# Substitutions in a nanobody designed against a 2-hydroxyacid dehydrogenase domain protein

The target was a D-isomer specific 2-hydroxyacid dehydrogenase catalytic domain-containing protein from Actinomycetota.

Target sequence: MSVVAYAPDLIDRSKLSAAAPELRFVNRPGDLAAAAVGAELVVVDLARPGVLEVLAEVTAVARVIGFGSHVDRATLEQADAAGCEAMPRSQFFRSLGELLSP

Starting nanobody (the binder, numbered sequentially): QVQLQESGGGLVQAGGSLRLSCTTSGFRILVVHLSWFRQAPGEEREFVGEIKVFLELQRYADSVKGRFTISRDNAKNTFYLQMNSLKTEDTAVYYCARPEGGVSDRGDTEYYDPWGQGTQVTVSS

Co-folded model of the target and the binder:
């Protein structure tokens, strides 16, 4: 499965790489839409500056899952409105194997 | 092969209740967004409701709000439509469908894939 991710936290990147060894990371939110072309899934850290602003462009070309704080309902709902499958961070990482299962 | 399959339809008297099921299978990514539609004879498919599990969001058409409820089972592979206070106007084939590619277009049928094959609900007066 071809997966592209924007997740700057090093521990998060380690977990994502373990679950999807062929996953590609991008270093900036502005690179997501181009990298998403042809990807089966895009994964984003919704807590990072600039991510919400690009979501509509990315969701137009790929399926996007975004994780964020369970107490930040506004961010989760804004991502959802842009077409992103938004979820609390704990739910995302608990379900990672199911979400990225080959 | 991804599949959605409805079950639980049947004949019920007006004022009664019925619970439909939608079983998901073959999906690589867990299904956490699901919609229900219905189609009466000679009409186009009509949005009934949707659930977004992790956001704890549910939305319903005005014609069914307060009477119908969508939920998911603990095994995470079956969604339910609980229909209470049924009316003859609820008679239709009911479908479950998944939004395609993360689409957020809210009931436009061309943005859903796959679809179930449907289950008939008939409400008699």
């Amino acid at each position: 499965m071809s997966v592209v991710a924007y997740a700057p936290d090093l521990i998060d990147r380690s977990k994502l790489s373990a679950a999807a060894p062929e996953l590609r990371f991008v270093n900036r939110p502005g690179d997501l839409a181009a990298a998403a072309v042809g990807a089966e899934l895009v994964v984003v850290d919704l807590a990072r500056p600039g991510v919400l602003e690009v979501l509509a462009e990315v969701t137009a070309v790929a399926r996007v899952i975004g994780f964020g704080s369970h107490v930040d309902r506004a961010t989760l709902e804004q991502a959802d409105a842009a077409g992103c499958e938004a979820m609390p961070r704990s739910q995302f990482f608990r379900s990672l194997g199911e979400l990225l299962s080959p | 092969q991804v599949q959605l399959q409805e079950s639980g339809g049947g004949l019920v008297q007006a004022g009664g209740s019925l619970r439909l099921s939608c079983t998901t299978s073959g999906f690589r990514i867990l299904v956490v967004h699901l919609s229900w539609f219905r189609q009466a004879p000679g009409e186009e498919r009509e949005f009934v409701g949707e659930i977004k599990v992790f956001l704890e969001l549910q939305r319903y058409a005005d014609s069914v709000k307060g009477r119908f409820t969508i939920s998911r089972d603990n095994a995470k592979n079956t969604f339910y439509l609980q229909m209470n206070s049924l009316k003859t106007e609820d008679t239709a084939v009911y479908y479950c469908a998944r939004p395609e590619g993360g689409v957020s277009d809210r009931g436009d049928t061309e943005y859903y894939d796959p679809w179930g094959q449907g289950t008939q609900v008939t409400v008699s007066s």

Binding was never measured, and all structures and outcomes described here are computed predictions.

(1) The binder received p.Arg28His, p.Gly101Gln and p.Ser104Asn. Arg28 had rested against target Met1 and Pro102, while Gly101 had grazed target Thr59, Ala62 and Arg63, and Ser104 target Gly83. When these substitutions were introduced, predicted binding declined. The variant could not be placed reliably on the target, leaving the cause open, and the starting sequence remained the working design.

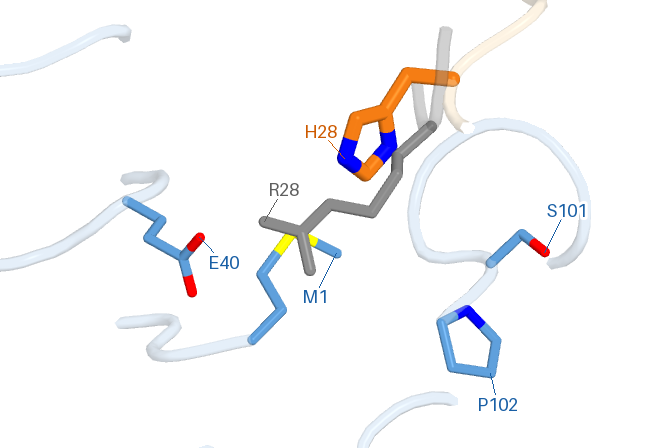
p.Arg28His laid onto the earlier pose near target Met1, Glu40, Ser101 and Pro102, with the old side chain gray, the new one orange and target residues blue. These views use one predicted model apiece and draw its polar contacts as dashes; the text goes by what most predictions agree on, which may be fewer bonds.

(2) This round paired p.His33Thr in CDR1 with p.Gly101Arg in CDR3. His33 had lain against target Glu85, and Gly101 had skimmed target Thr59, Ala62 and Arg63. With both introduced, the modelled complex was tighter, and they were carried forward. Thr33 made no stable contact, but Arg101 packed against target Ala62 and Arg63, plausibly supplying surface that glycine lacked. Binder Arg59 gained a salt bridge to target Asp80, Arg28 traded target Met1 for Ser101, and Ile29 left target Arg63 and Leu99.

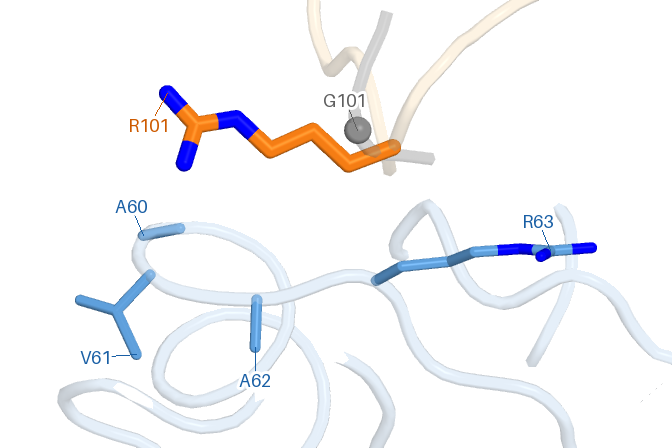
p.Gly101Arg beside target Ala60, Val61, Ala62 and Arg63.

(3) Next came p.Ile29Trp and p.Phe54Leu. Ile29 had no persistent partner by then, whereas Phe54 in CDR2 had packed against target Met87 and Gln91. Predicted affinity was sharply down, and the pair was discarded. No dependable binding mode emerged; either a bulky tryptophan or the loss of the phenyl ring could have been responsible.

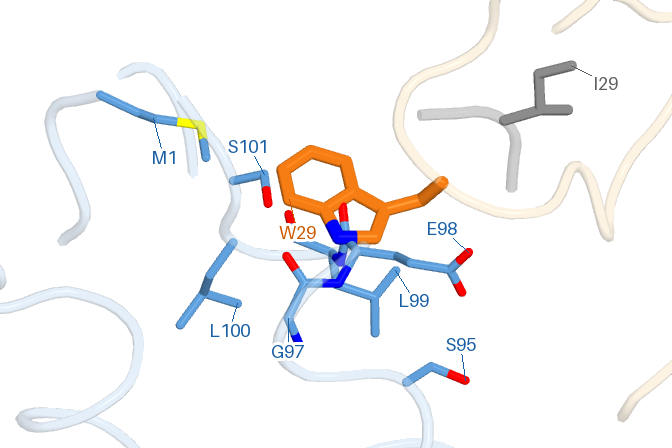
p.Ile29Trp laid onto the earlier pose near target Met1, Glu98 and Leu99.

(4) The substitutions were p.Leu57Ile and p.Tyr111Val. Leu57 in CDR2 had brushed target Arg73 and Glu77, and Tyr111 in CDR3 had made no lasting contact. Applied to the working design, they were predicted to be about neutral and were not kept. Ile57 lightly touched target Arg73 and Asp80 and Val111 stayed unengaged, consistent with peripheral roles.

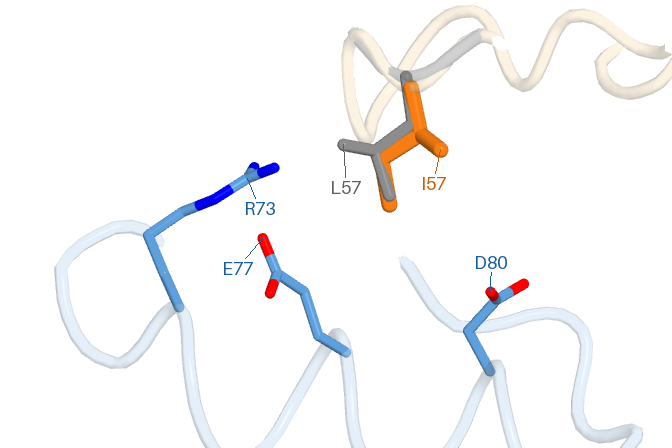
p.Leu57Ile beside target Arg73, Glu77 and Asp80.

(5) Two arginines were replaced through p.Arg59Glu and p.Arg101Lys. Arg59 had formed the salt bridge to target Asp80, and Arg101 had lain along target Ala62 and Arg63. Following these changes, the target was expected to be bound less well than by the working design, which was retained. No trustworthy complex was obtained. Repulsion between binder Glu59 and target Asp80 was a plausible cause, although the lysine may have contributed.

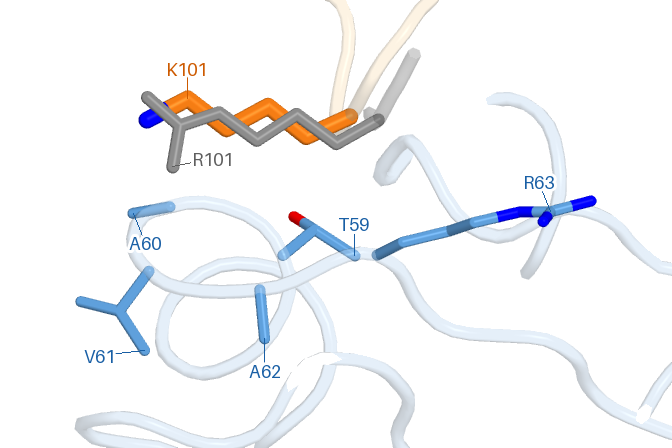
p.Arg101Lys beside target Thr59 through Arg63.

(6) CDR2 received p.Leu55Ser and p.Leu57Arg. Leu55 had packed against target Leu76, Asp80 and Ala86 and made a backbone hydrogen bond to target Arg73; Leu57 had grazed target Arg73 and Glu77. When the pair was introduced, predicted binding declined steeply, and both were dropped. The variant's position was uncertain. Serine probably gave up hydrophobic packing, and the new arginine may have been repelled by target Arg73.

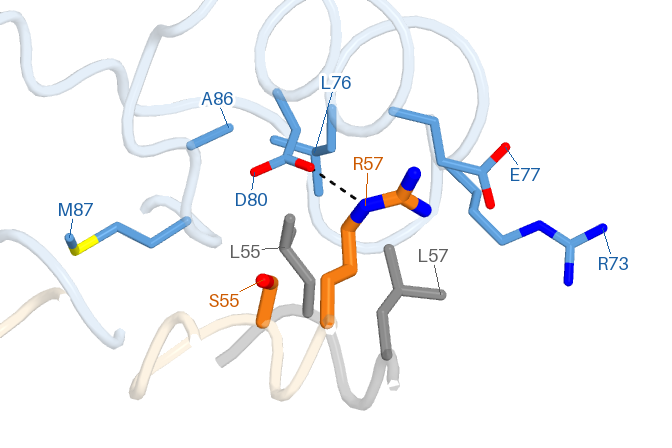
p.Leu55Ser and p.Leu57Arg near target Arg73, Leu76, Glu77 and Asp80.

(7) This round combined p.Leu55Gln, p.Leu57Val and p.Val103Ile. The leucines had held the contacts just described, and Val103 had lightly touched target Gly83. With all three introduced, the computed complex was weaker, and none was kept. Its contacts could not be assigned, but a polar glutamine may have suited target Leu76 and Ala86 poorly.

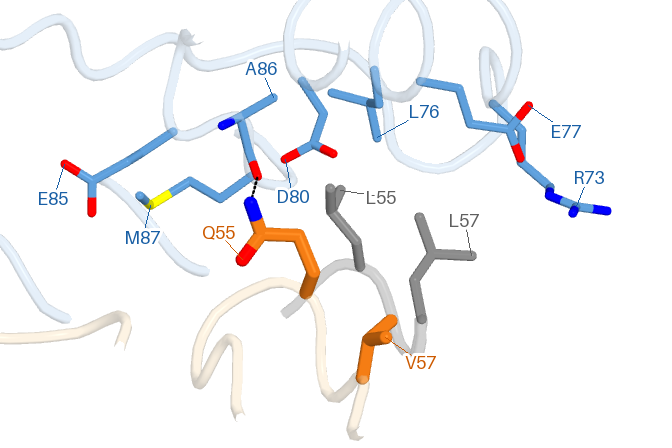
p.Leu55Gln and p.Leu57Val near target Arg73, Leu76, Asp80 and Ala86.

(8) The next pair was p.Leu55Phe and p.Glu100Ala. Leu55 had occupied the patch around target Leu76, and Glu100 in CDR3 had just reached target Arg63. Predicted affinity was down, and the working design stood. No reliable geometry was found. If position 55 was responsible, hydrophobicity alone was insufficient, perhaps because a flat ring fitted less well than a branched chain.

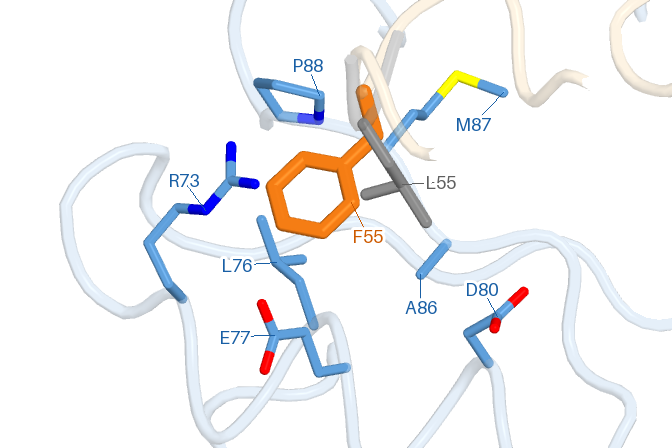
p.Leu55Phe near target Arg73, Leu76, Asp80 and Ala86.

(9) Adjacent residues were changed by p.Phe54Met and p.Leu55Gln. Phe54 had covered target Met87 and Gln91, and Leu55 target Leu76, Asp80 and Ala86. Applied to the working design, the pair disfavored predicted binding and was set aside. The variant had no well-defined placement; two flexible side chains may have loosened this hydrophobic part of CDR2.

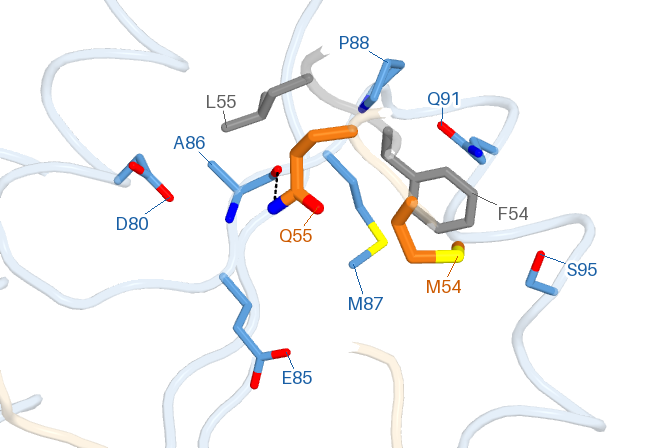
p.Leu55Gln and p.Phe54Met near target Asp80, Ala86, Met87 and Gln91.

(10) The binder received p.Leu55Trp, p.Gly102Tyr and p.Arg106Asn. Leu55 had sat against target Leu76, Asp80 and Ala86, while Gly102 had skimmed target Thr59 and Gly83, and Arg106 target Asp80. Following these substitutions, the target was predicted to be bound less well, and they were rejected. The interface was unresolved, so crowding by either new aromatic ring remained only a possibility.

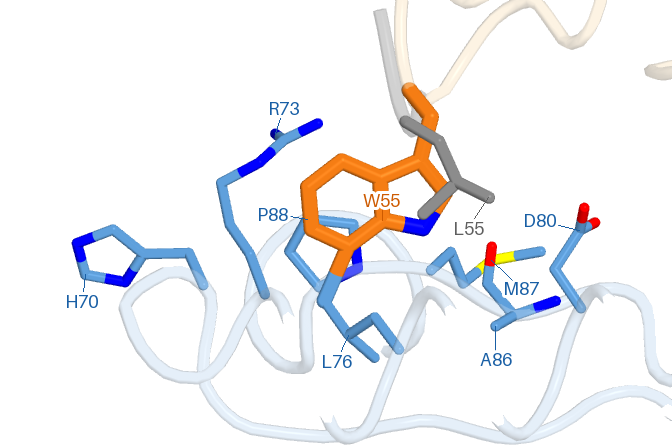
p.Leu55Trp near target His70, Arg73, Leu76 and Asp80.

(11) This round tested p.Arg28Thr and p.Glu100Tyr. Arg28 had leaned on target Ser101, and Glu100 had brushed target Arg63. When they were introduced, predicted binding held roughly steady, and the working design was unchanged. Thr28 had no stable partner and Tyr100 only grazed target Arg63, suggesting that the contact with target Ser101 had mattered little.

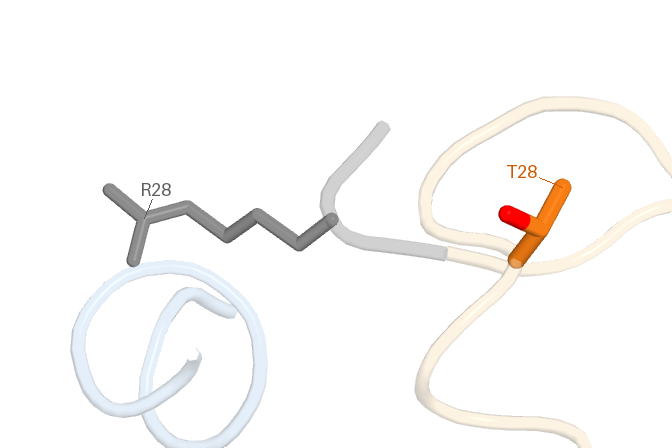
p.Arg28Thr, with the old binder laid onto the new pose and no target residue close enough to draw.

(12) The substitutions were p.Gln58Thr and p.Glu100Asn. Gln58 in CDR2 had made no regular contact, and Glu100 had only a marginal one with target Arg63. With both introduced, the modelled complex was tighter, and the variant became the working design. Thr58 remained unengaged, but backbone-to-backbone hydrogen bonds joined Asn100 to target Arg63 and Gly102 to target Thr59. Binder Val32 also met target Glu85, and Phe54 target Pro88. Binder Arg28, Leu55 and Arg59 lost their respective contacts with target Ser101, Ala86 and Asp80. Main-chain pairing by CDR3 may have outweighed those losses, although neither substitution was tested alone.

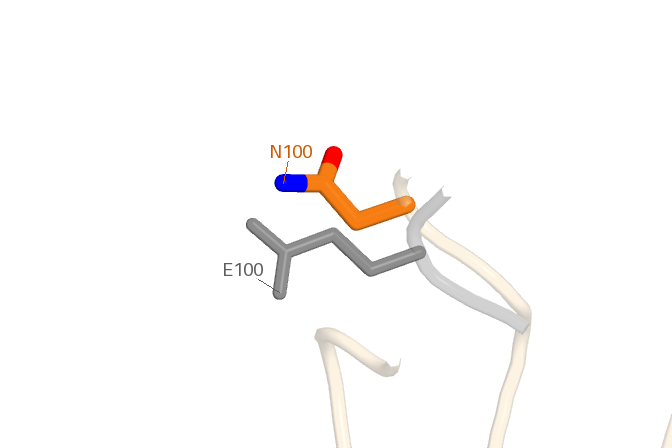
p.Glu100Asn, with no target residue close enough to draw.

(13) Next came p.Leu57Ile and p.Ser104Gly. Leu57 had grazed target Arg73 and Glu77, and Ser104 no longer had a consistent partner. Predicted affinity was essentially flat, and the pair was not adopted. Ile57 brushed only target Arg73 and Gly104 made no stable contact, so little appeared to change at the interface.

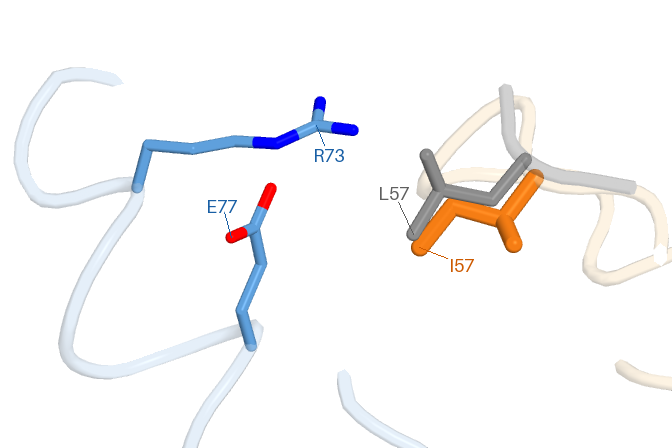
p.Leu57Ile beside target Arg73 and Glu77.

(14) This round combined p.Phe54Leu, p.Arg98Tyr and p.Asn100Pro. Phe54 had packed against target Met87, Pro88 and Gln91. Arg98 had sat near the like-charged target Arg63, with which Asn100 had shared a main-chain hydrogen bond. Applied to the working design, the set strongly disfavored predicted binding and was discarded. No credible arrangement emerged. Proline, rigid and lacking an amide hydrogen, may have disrupted the backbone pairing, but p.Phe54Leu had also accompanied the large decline in round 3.

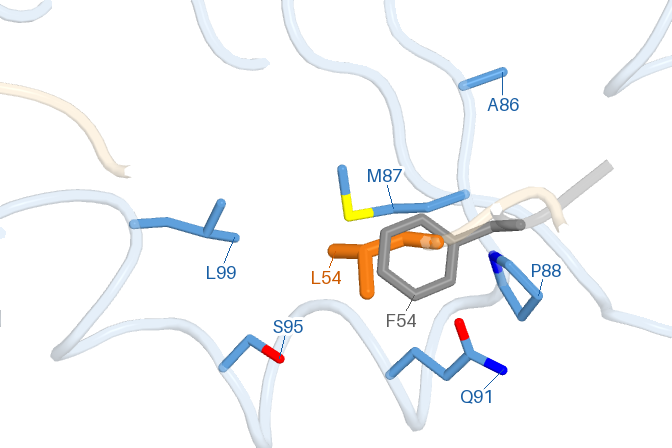
p.Phe54Leu near target Met87, Pro88 and Gln91.

(15) CDR2 received p.Lys52Arg and p.Leu57Ile. Lys52 had packed and formed a salt bridge with target Asp80, and Leu57 had skimmed target Arg73 and Glu77. Following these changes, the target was expected to be bound about as well as by the working design, which stayed in place. Arg52 preserved both interactions, suggesting that either cation served, and Ile57 grazed target Arg73, Glu77 and Asp80. Binder Thr33 and Gly102 gained hydrogen bonds to target Glu85 and Ala62, respectively, while Phe54 left target Pro88.

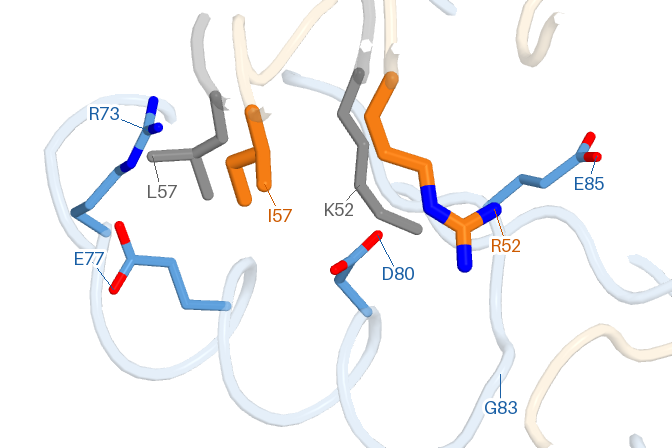
p.Lys52Arg and p.Leu57Ile near target Arg73, Glu77 and Asp80.

(16) The substitutions were p.Ile29Ser, p.Leu57Ile and p.Ser104Gly. Ile29 had lightly touched target Glu98, Leu57 had grazed target Arg73 and Glu77, and Ser104 had been unengaged. When they were introduced, predicted binding improved, and all three were carried forward. Ser29 still brushed target Glu98 and Ile57 target Arg73, while Gly104 had no partner. Binder Thr33 gained a hydrogen bond to target Glu85, whereas Val32 left that residue and Phe54 left target Pro88. Because the other two substitutions had been neutral in round 13, p.Ile29Ser probably made the difference, perhaps by removing a poorly buried hydrophobic side chain.

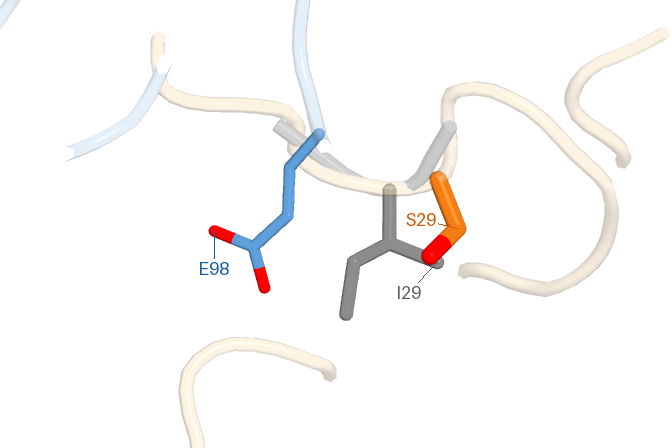
p.Ile29Ser beside target Glu98.

(17) This round paired p.Leu30Ile with p.Leu55His. Leu30 in CDR1 had rested on target Glu98 and Leu99; Leu55 had packed against target Leu76 and Asp80 and hydrogen-bonded to target Arg73. With both introduced, the computed complex was much weaker, and neither was kept. The binder could not be positioned with confidence. Either the altered branching at position 30 or a polar ring at 55 might have disturbed packing.

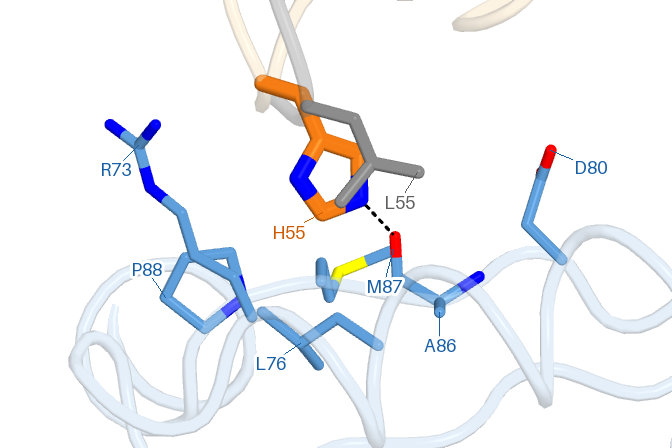
p.Leu55His near target Arg73, Leu76 and Asp80.

(18) CDR3 received p.Gly102Lys and p.Val103Tyr. Gly102 had paired with the backbone of target Thr59, and Val103 had grazed target Gly83. Predicted affinity was markedly down, and the pair was rejected. The binder shifted, placing Lys102 against target Ala60, Tyr103 against target Glu85 and Arg28 against target Pro102. Binder Leu30 left target Leu99, Arg98 moved away from target Arg63, and Asn100 lost its backbone bond to that residue. The added bulk probably displaced CDR3, at a cost the new packing did not repay.

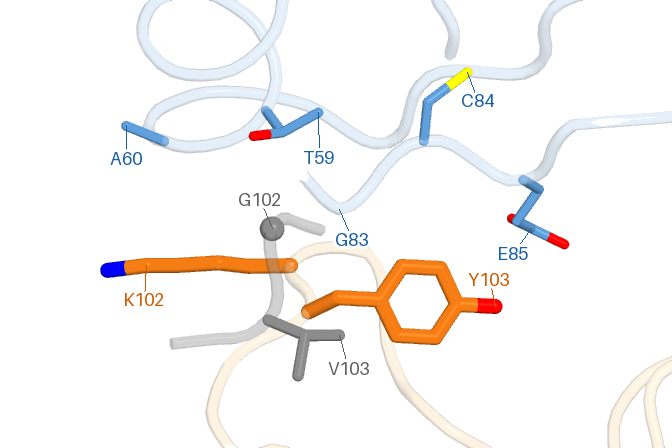
p.Gly102Lys and p.Val103Tyr near target Thr59, Ala60, Gly83 and Glu85.

(19) The substitutions were p.Val31Ile in CDR1 and p.Gly107Asp and p.Asp108Asn in CDR3. None of the original residues had contacted the target consistently. Applied to the working design, the set strongly favored predicted binding and was adopted. The new residues also lacked stable contacts. However, binder Ser29 gained a backbone-to-backbone hydrogen bond with target Glu98 and Leu30 reached target Met87 and Ser95, while Thr33 lost its earlier hydrogen bond to target Glu85. An indirect effect on loop shape was plausible, but the contacts did not identify the responsible substitution.

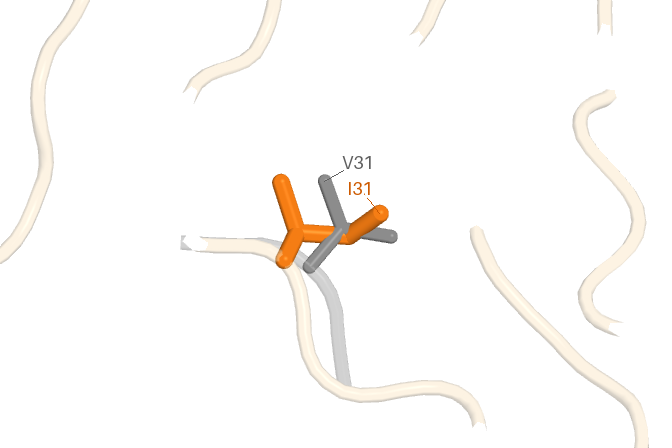
p.Val31Ile, with no target residue close enough to draw.

The round 19 design was the best overall, with a confidently modelled interface and far better predicted binding than the start. It carried p.Ile29Ser, p.Val31Ile, p.His33Thr, p.Leu57Ile, p.Gln58Thr, p.Glu100Asn, p.Gly101Arg, p.Ser104Gly, p.Gly107Asp and p.Asp108Asn.

Final sequence: QVQLQESGGGLVQAGGSLRLSCTTSGFRSLIVTLSWFRQAPGEEREFVGEIKVFLEITRYADSVKGRFTISRDNAKNTFYLQMNSLKTEDTAVYYCARPNRGVGDRDNTEYYDPWGQGTQVTVSS

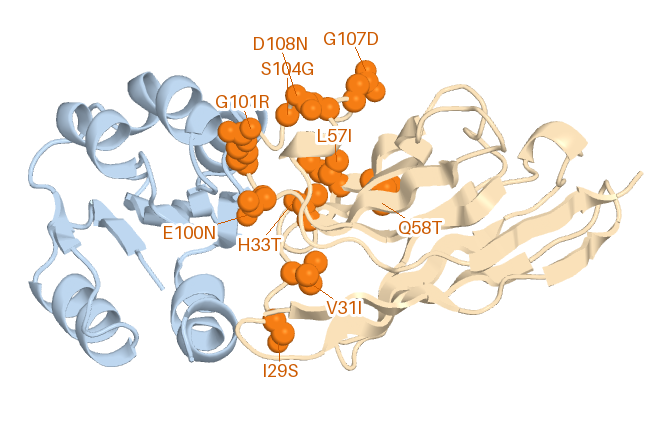
The final complex, with the target pale blue, the binder pale orange and side chains that differ from the start shown as orange spheres.

The predictions favored a binder with three hydrophobic anchors: Leu30 against target Met87, Ser95, Glu98 and Leu99; Phe54 against target Met87, Pro88 and Gln91; and Leu55 against target Leu76 and Asp80. Every variant that replaced one of them fared worse, although each also carried another substitution. Positive charge appeared to suit target Asp80, supplied by lysine or arginine at binder position 52 and by Arg59.

The favored design also paired backbone with backbone, joining binder Ser29 and Leu30 to target Glu98, Asn100 to target Arg63, and Gly102 to target Thr59. This arrangement went with a small polar residue at 29, asparagine at 100, glycine at 102 and a long arginine at 101 lying against target Val61 and Ala62. Binder Phe27 and Arg28 covered the ends of the target chain, and binder Val32 and Thr33 met target Glu85, the threonine through a backbone hydrogen bond. Loop residues without contacts of their own also appeared to matter.

On the evidence of combined substitutions, the predictions argued against polar or aromatic residues at binder position 55, loss of the ring at 54, tryptophan at 29, an acidic residue at 59, proline at 100 and bulky side chains at 102 and 103.